Designing an antibody against a TIGR01244 family protein

The target is a TIGR01244 family protein from Rhizobiaceae, possibly a single domain of it.

Target sequence: MQVRDITPNFHVTGQLRPADISKAAEAGYCAVICMRPDGEGWGQPKFSEIEAAGKASNIAVHYIPVGGPAVPMEQARKLRALLNETEGPVLAFCASGQRCAGLYQMAQQFGG

The binder is an antibody Fv, numbered sequentially along each chain.

Starting design: VH: EVQLQQSGPGLVKPSQTLSLTCAISGDSVTNYGAFWNWIRQSPSRGLEWLGRTYYAIIIENDYAVSVKSRITINPDTSKNQFSLQLNSVTPEDTAVYYCARFLWIGPDSGTGHDVAVWGQGTMVTVSS VL: QAVVTQPASVSGSPGQSITISCTGTSSDDRIDDYVSWYQQHPGKAPKLIIYEVSKRPSGISYRFSGSKSGNTASLTISGLQAEDEANYYCSSGSGGVSFGGGTKVTVL

A model of the two together, with the target as the first chain:
């Protein structure tokens, strides 16, 4: 799992599996954000599986899909709001993590 | 009506680069709702997905593992097209090459008539 | 790359129904809910006939239907006609990222 620190409190990575969510909790992340829309790639876990793993590991899991018909500006506002409410490191993932970094940069334009 | 028109040479020498272009009419290569794909077909391999490019805030590319070290797919917004480059070709790369637009399918996706649109195909022979 | 299997050939007489299967090869190569089916006549590009397991694009005959049960998706062609003689490919994953090996349908 290659994690990239965008800031001390916002980290990005590629596709996570349900088993990785307990590792994220053990690493001290306060939340995980799934930014990959369901059905994008072959063999991709559904968000519901990631969410269930989060409940099992007592770590918050959020769904802010980036891609397809999702309006990027609205997803950036959701990310900004979530980050404003979260004290501690957050791990976001998509296919490679690059989309997550892009959305973070866009979210900074809304008062960050 | 969305149409894809392919162009490029049909004969490529071994070790050279195969280059094809897919021109788009009736849509934009920057359409967030679309994947822009290259697929090839040969008698021995059937239909083989090679890769795609698409916009999701940034340009994203996904490539098949079998060709990942040799393939590049690029959108060109000024010409409204996308290209395939496959380096270091061998006779095993001989195939009919198709470009295709596949719409993003999922709970929030549209259900329009043009979910999958294919180009006409380009026969590419790799031979000395 | 996902690996899915299809029978190499299926045949039927005019007016009959035939079914083509598309099966994931392992627990890691499972059929998902984004199965598409393509029809290809010789010398032509593939044509989409079913997407999202069971949806038909506008202009596709109601004789074509799709379903999924467990790790197998199925395409059914009812009222078989001579023009249905073609190769049929399944695809799994949004955006068409894998293809089955194809099934030749012969109309007797």
């Amino acid at each position: 799992m290659q994690v990239r620190d965008i800031t001390p409190n916002f980290h990005v990575t590629g596709q996570l599996r349900p088993a990785d969510i307990s590792k994220a909790a053990e690493a001290g992340y306060c939340a995980v954000i799934c930014m990959r829309p369901d059905g994008e790639g072959w063999g991709q876990p559904k968000f519901s599986e990631i969410e269930a793993a989060g409940k099992a590991s007592n770590i918050a899991v959020h769904y802010i899909p980036v891609g397809g018909p999702a309006v990027p500006m609205e997803q950036a506002r959701k990310l900004r709001a979530l980050l404003n409410e979260t004290e501690g490191p957050v791990l976001a993932f998509c296919a490679s993590g690059q989309r997550c970094a892009g959305l973070y940069q866009m979210a900074q334009q809304f008062g960050g | 009506e969305v149409q894809l028109q392919q162009s490029g040479p049909g004969l490529v020498k071994p070790s050279q680069t195969l280059s094809l272009t897919c021109a788009i009419s009736g849509d934009s290569v920057t359409n967030y709702g679309a994947f822009w794909n290259w697929i090839r077909q040969s008698p021995s391999r059937g239909l083989e997905w090679l890769g795609r490019t698409y916009y999701a805030i940034i340009i994203e590319n996904d490539y098949a593992v079998s060709v990942k070290s040799r393939i590049t797919i690029n959108p060109d917004t000024s010409k409204n097209q996308f290209s395939l480059q496959l380096n270091s070709v061998t006779p095993e790369d001989t195939a009919v090459y198709y470009c295709a637009r596949f719409l993003w399918i999922g709970p929030d996706s549209g259900t329009g008539h043009d979910v999958a649109v294919w180009g006409q195909g380009t026969m590419v022979t790799v031979s000395s | 790359q996902a690996v899915v299997t299809q029978p190499a050939s299926v045949s039927g007489s005019p007016g009959q129904s035939i079914t083509i299967s598309c099966t994931g090869t392992s627990s890691d190569d499972r059929i998902d809910d984004y199965v598409s089916w393509y029809q290809q006549h010789p010398g032509k590009a593939p044509k989409l006939i079913i997407y999202e397991v069971s949806k038909r694009p506008s202009g596709i005959s109601y004789r074509f239907s799709g379903s999924k049960s467990g790790n197998t998706a199925s395409l059914t062609i009812s009222g078989l006609q001579a023009e249905d003689e073609a190769n049929y490919y399944c695809s799994s994953g949004s955006g068409g990222v894998s293809f089955g090996g194809g099934t030749k349908v012969t109309v007797l």

The target's site comprises a loop from Pro37 to Trp42, nearby Lys46, a loop from Val66 to Ala70, and the helical residues Pro72, Gln98, Arg99, Gly102, Leu103 and Met106. All structures and binding outcomes here are computed, not measured. Each mutant is made from and compared with the current lead, initially the starting design.

Q: Is heavy-chain Trp104→His a help, a hindrance, or neither for binding?

A: Neither, by prediction, so the lead stays. This CDR-H3 tryptophan spans target Pro37, Glu40 and Gly67 to Pro69. Histidine covers only Glu40 and Gly68 but hydrogen-bonds to the Gly68 backbone, perhaps offsetting the lost surface.

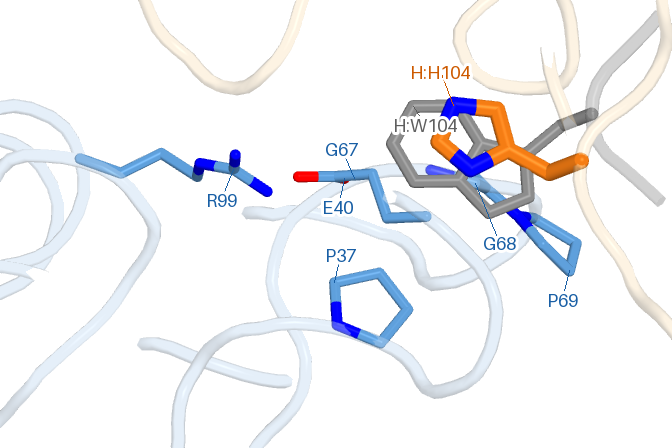
Heavy-chain Trp104→His near target Pro37, Glu40 and Gly68, with the old side chain gray, the new orange and the target blue. Dashes in these pictures mark polar contacts in a single prediction; the text goes by what most predictions agree on, which may be fewer bonds.

Q: Is binding worse or better with heavy-chain Tyr32→Ser?

A: Neither; predicted binding is about unchanged and the lead stays. In CDR-H1, tyrosine's contact with target Pro72 gives way to hydrogen bonds with the Gly68 backbone, apparently an even trade.

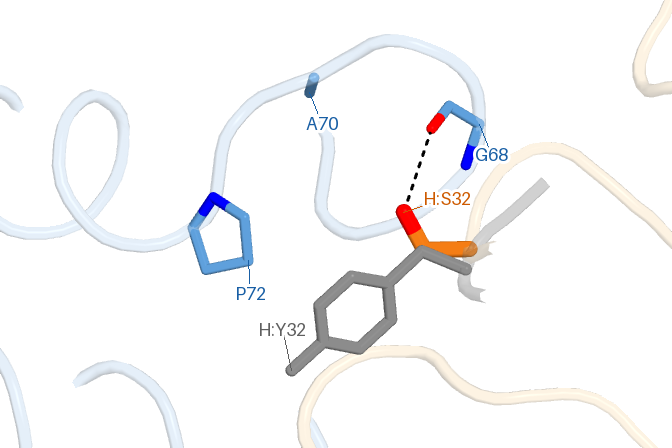
Heavy-chain Tyr32→Ser near target Gly68 and Pro72.

Q: Does heavy-chain Gly33→Phe with light-chain Arg30→Gly/Tyr34→Arg bind tighter, looser, or the same?

A: Far looser, as modelled, with no reliable placement on the target. Originally, heavy-chain Gly33 grazes target Gly68, light-chain Arg30 grazes Trp42, and light-chain Tyr34 rests against Gly39. Crowding by phenylalanine or loss of the tyrosine ring could be responsible.

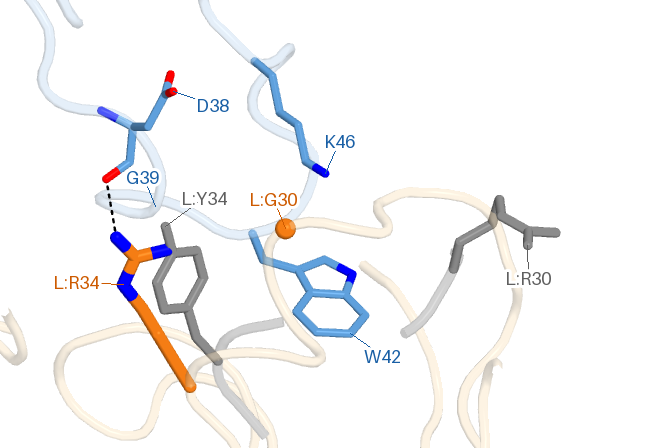
Light-chain Tyr34→Arg/Arg30→Gly near target Gly39 and Trp42.

Q: Would light-chain Asp29→Gln/Ser92→Asp/Val97→Leu outcompete the current lead?

A: Plausibly not; they are predicted to be evenly matched, and the lead stays. Gln29 settles against target Trp42 and Leu97 reaches Gly41, but Asp92 largely loses serine's contact with Trp42. Gains and losses may cancel.

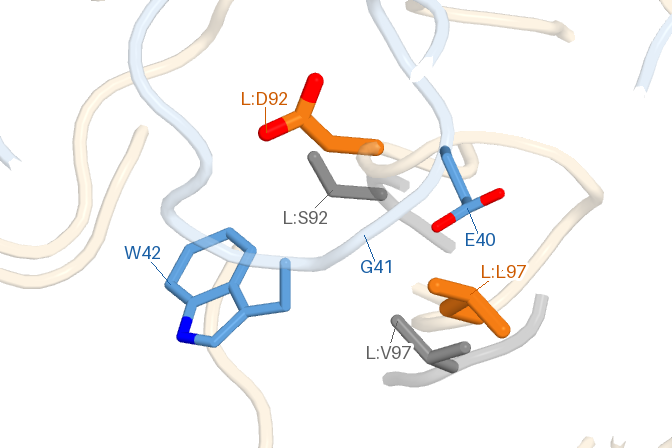
Light-chain Val97→Leu/Ser92→Asp near target Gly41 and Trp42.

Q: What is the verdict on heavy-chain Ile57→Phe with light-chain Ile31→Met/Tyr34→Arg: help, hindrance, or neither?

A: A large predicted hindrance, leaving the binding position uncertain. Heavy-chain Ile57, in CDR-H2, occupies a hydrophobic patch of target Val66, Pro72, Gly102 and Leu103, while light-chain Ile31 only skims Trp42. Phenylalanine may be too bulky for the patch, but Tyr34→Arg could equally be the cause.

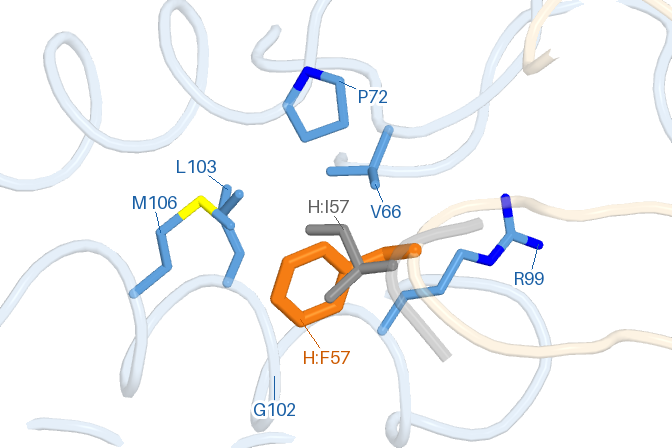
Heavy-chain Ile57→Phe near target Val66, Pro72 and Leu103.

Q: Does binding get worse or better with light-chain Arg30→Gly/Tyr34→Arg/Ser94→Ala?

A: Much worse in the prediction, which finds no dependable complex. Ser94 hydrogen-bonds to the target Gly39 backbone, and alanine lacks its hydroxyl. Every mutant so far containing Tyr34→Arg fares this way, suggesting that the ring against Gly39 matters, though the swap is never isolated.

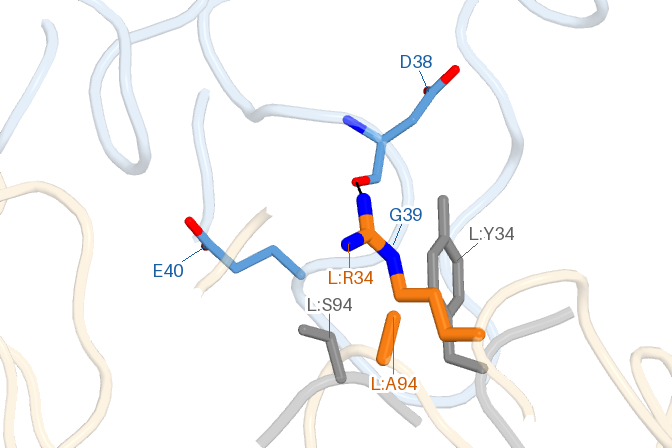
Light-chain Tyr34→Arg/Ser94→Ala near target Asp38, Gly39 and Glu40.

Q: Tighter, looser, or the same for heavy-chain Ala56→Gln with light-chain Ser94→Arg/Ser98→Ile?

A: Looser, by prediction. Gln56 keeps alanine's contact with target Arg99 and hydrogen-bonds to the Gly67 backbone. Arg94 loses serine's side-chain bond to Gly39 but gains one to the Asp38 backbone, and Ile98 newly reaches Trp42. These mostly added contacts do not explain the decline.

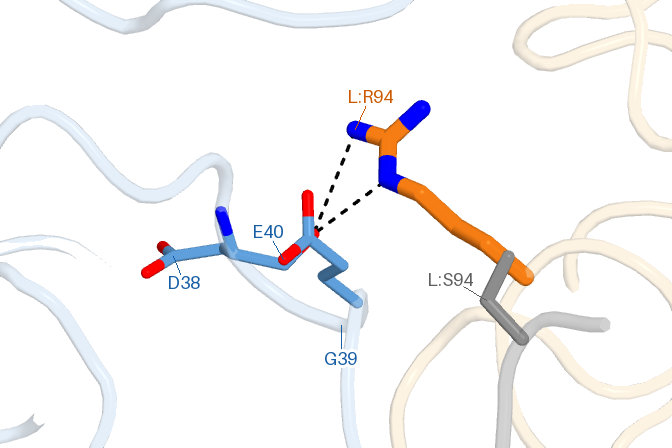
Light-chain Ser94→Arg near target Asp38 and Gly39.

Q: Would heavy-chain Ile57→Asp beat the current lead for the target?

A: No, it is predicted to lose badly, with no credible docking. This lone swap puts a carboxylate where isoleucine meets target Val66, Pro72, Gly102 and Leu103. Burying a charge among nonpolar groups is costly, which likely explains the result.

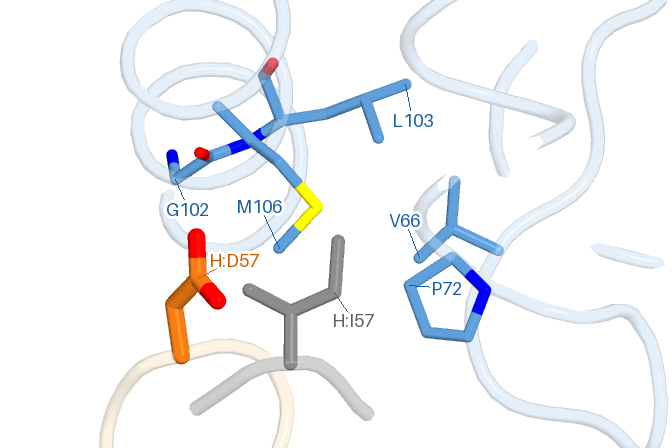
Heavy-chain Ile57→Asp near target Val66, Pro72 and Leu103.

Q: Does heavy-chain Phe35→Gly help, hinder, or do neither?

A: It hinders greatly in the model, and no arrangement is trustworthy. Phe35 only brushes target Glu40, so direct contact hardly accounts for this. The ring may support the neighbouring binding loops, which flexible glycine could not do.

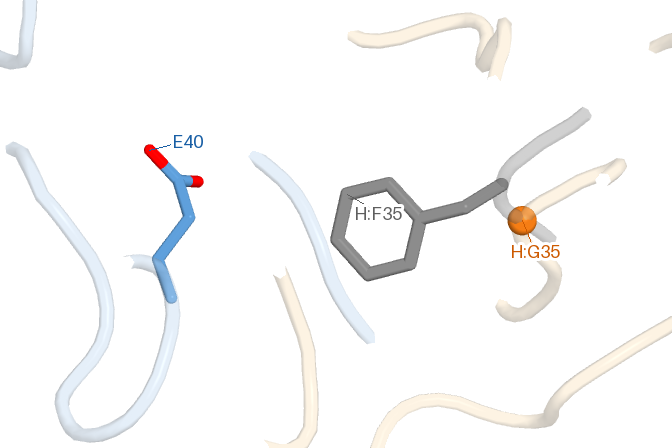
Heavy-chain Phe35→Gly near target Glu40.

Q: Is binding worse or better with heavy-chain Tyr54→Phe/Trp104→His and light-chain Ser94→Pro?

A: Better, as computed, and this becomes the current lead. Phe54 lies against target Glu40, which tyrosine only grazed. His104 contacts Pro37 and Gly68 and hydrogen-bonds to the Asp38 backbone, while Pro94 gives up serine's bonds to Gly39. Heavy-chain Phe35 also closes on Glu40, and Ile58 on Arg99. Since His104 alone was neutral, the gain probably involves the other swaps, perhaps through closer fit or a stiffer CDR-L3.

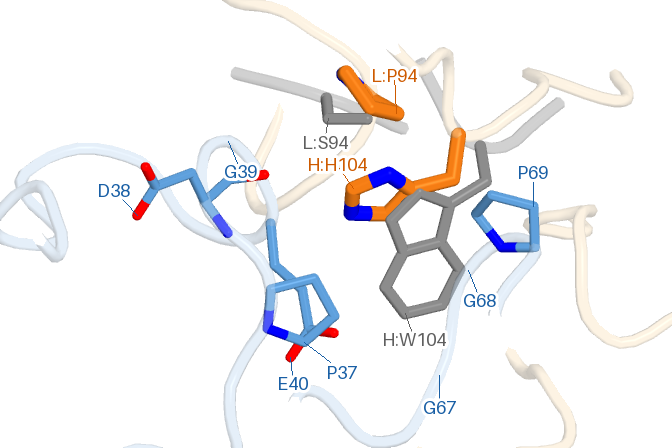
Heavy-chain Trp104→His and light-chain Ser94→Pro near target Pro37, Asp38, Gly39 and Gly68.

Q: Is heavy-chain Phe54→Leu/Ser109→Asp/Val115→Ile tighter, looser, or the same?

A: Looser, the model suggests. Leu54 makes only glancing contact with target Glu40, and heavy-chain Tyr32 loses the backbone bond to Gly68 it has in the lead. Positions 109 and 115 make no lasting target contact before or after, so losing the ring is a plausible but unproven cause.

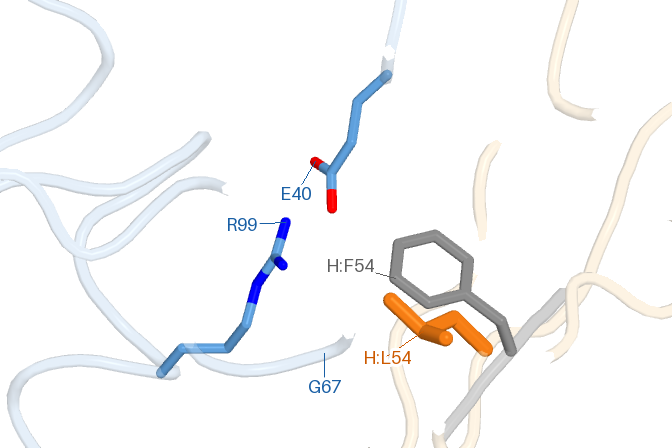
Heavy-chain Phe54→Leu near target Glu40, Gly67 and Arg99.

Q: Would heavy-chain Ile57→Leu with light-chain Asp29→Gln/Val97→Trp outcompete the current lead?

A: Yes, it is predicted to, and it becomes the lead. Leu57 releases target Pro72 but holds Val66, Gly102, Leu103 and Met106. Gln29 and Trp97 both nestle against Trp42, light-chain Tyr34 gains a hydrogen bond to the Gly39 backbone, and Pro94 draws up to Glu40 and Gly41. Better enclosure of Trp42 may contribute, though no swap is tested alone.

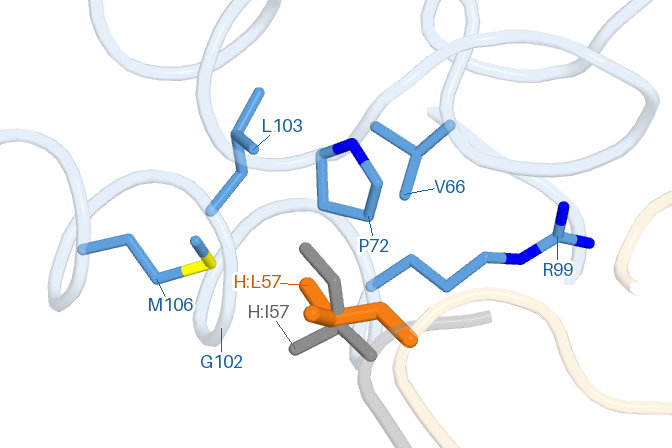
Heavy-chain Ile57→Leu near target Val66, Leu103 and Met106.

Q: On this lead, is heavy-chain Tyr32→Ser a help, a hindrance, or neither?

A: A predicted help, giving a new lead. Serine drops the contact with target Pro72, keeps the main-chain bond to Gly68, adds a hydroxyl bond to that backbone, and touches Gly67. The same swap was neutral earlier, so its value apparently depends on the surrounding residues.

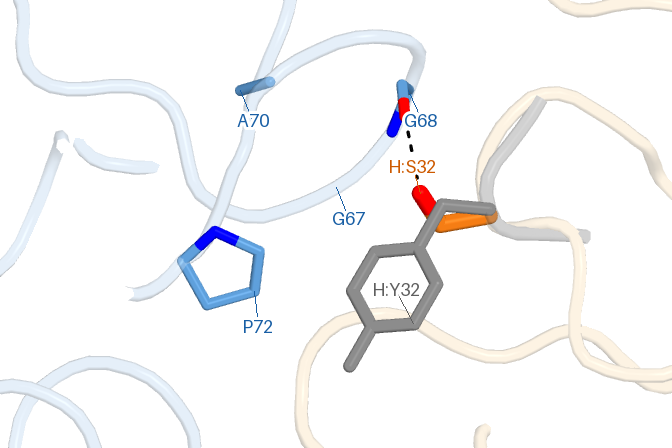
Heavy-chain Tyr32→Ser near target Gly67, Gly68 and Pro72.

Q: Is binding worse or better with heavy-chain Ser32→Pro/Gly33→Tyr and light-chain Pro94→Asp?

A: Far worse, by prediction. Pro32 loses the hydroxyl bond to target Gly68 and the Gly67 contact, although Tyr33 reaches Gly68 and Pro69. Asp94 bonds to Gly39 through its backbone but leaves Glu40 and Gly41, possibly repelled by this acidic loop. Heavy-chain Phe35 and His104 and light-chain Tyr34 also lose interactions there, suggesting a broadly disturbed fit.

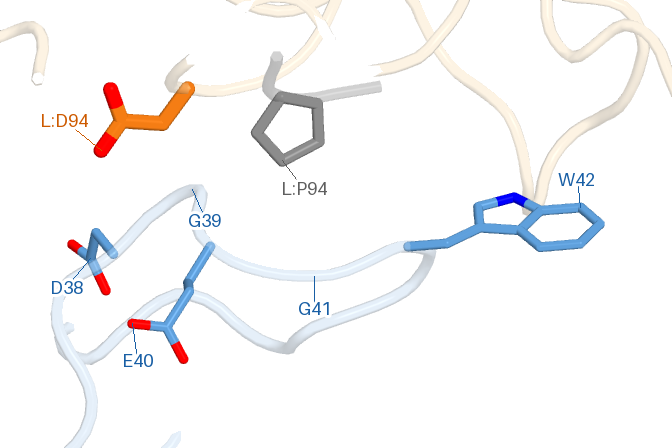
Light-chain Pro94→Asp near target Asp38, Gly39, Glu40 and Gly41.

Q: Does heavy-chain Phe54→His/Leu57→Glu/Asp108→Tyr give tighter, looser, or the same binding?

A: Far looser, as modelled, with no convincing complex. Phe54 had rested against target Glu40, and Asp108 had only skimmed Pro69. Glu57 brings charge to the hydrophobic patch, as Asp57 did, making it the likeliest culprit, though the others may contribute.

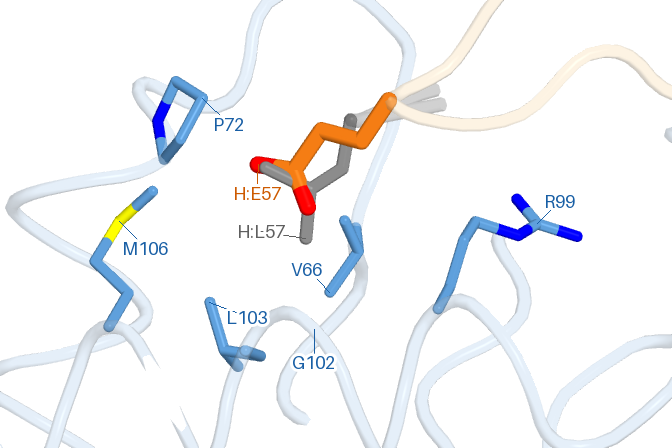
Heavy-chain Leu57→Glu near target Val66, Leu103 and Met106.

The best design carries heavy-chain Tyr32→Ser/Tyr54→Phe/Ile57→Leu/Trp104→His and light-chain Asp29→Gln/Ser94→Pro/Val97→Trp. It is predicted to bind far better than the start, with a confidently modelled interface.

Final design: VH: EVQLQQSGPGLVKPSQTLSLTCAISGDSVTNSGAFWNWIRQSPSRGLEWLGRTFYALIIENDYAVSVKSRITINPDTSKNQFSLQLNSVTPEDTAVYYCARFLHIGPDSGTGHDVAVWGQGTMVTVSS VL: QAVVTQPASVSGSPGQSITISCTGTSSDQRIDDYVSWYQQHPGKAPKLIIYEVSKRPSGISYRFSGSKSGNTASLTISGLQAEDEANYYCSSGPGGWSFGGGTKVTVL

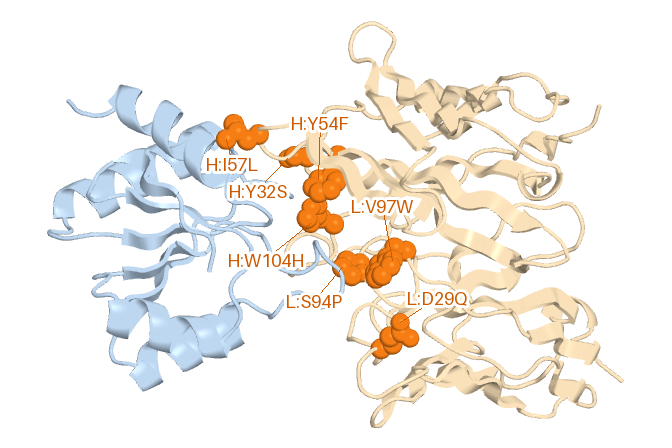
The final complex, with the target pale blue, the binder pale orange and side chains that differ from the start as orange spheres.

The predictions favor leucine or isoleucine at heavy-chain 57 for the target's Val66, Leu103 and Met106 patch, and phenylalanines at heavy-chain 35 and 54 against Glu40. The exposed backbone at Gly68 suits a small hydrogen-bond donor, heavy-chain Ser32, with His104 alongside. On the light chain, the favored combination sets Tyr34 and Pro94 against the Gly39 loop, and Gln29 and Trp97 against Trp42. Salt bridges from heavy-chain Glu60 to target Arg99 and light-chain Asp33 to target Lys46 persist, though neither is tested.

The predictions most clearly disfavor an acid at heavy-chain 57 and glycine at heavy-chain 35. Arginine at light-chain 34 and aromatic bulk at heavy-chain 33 also look unfavorable, though both appear only alongside other swaps.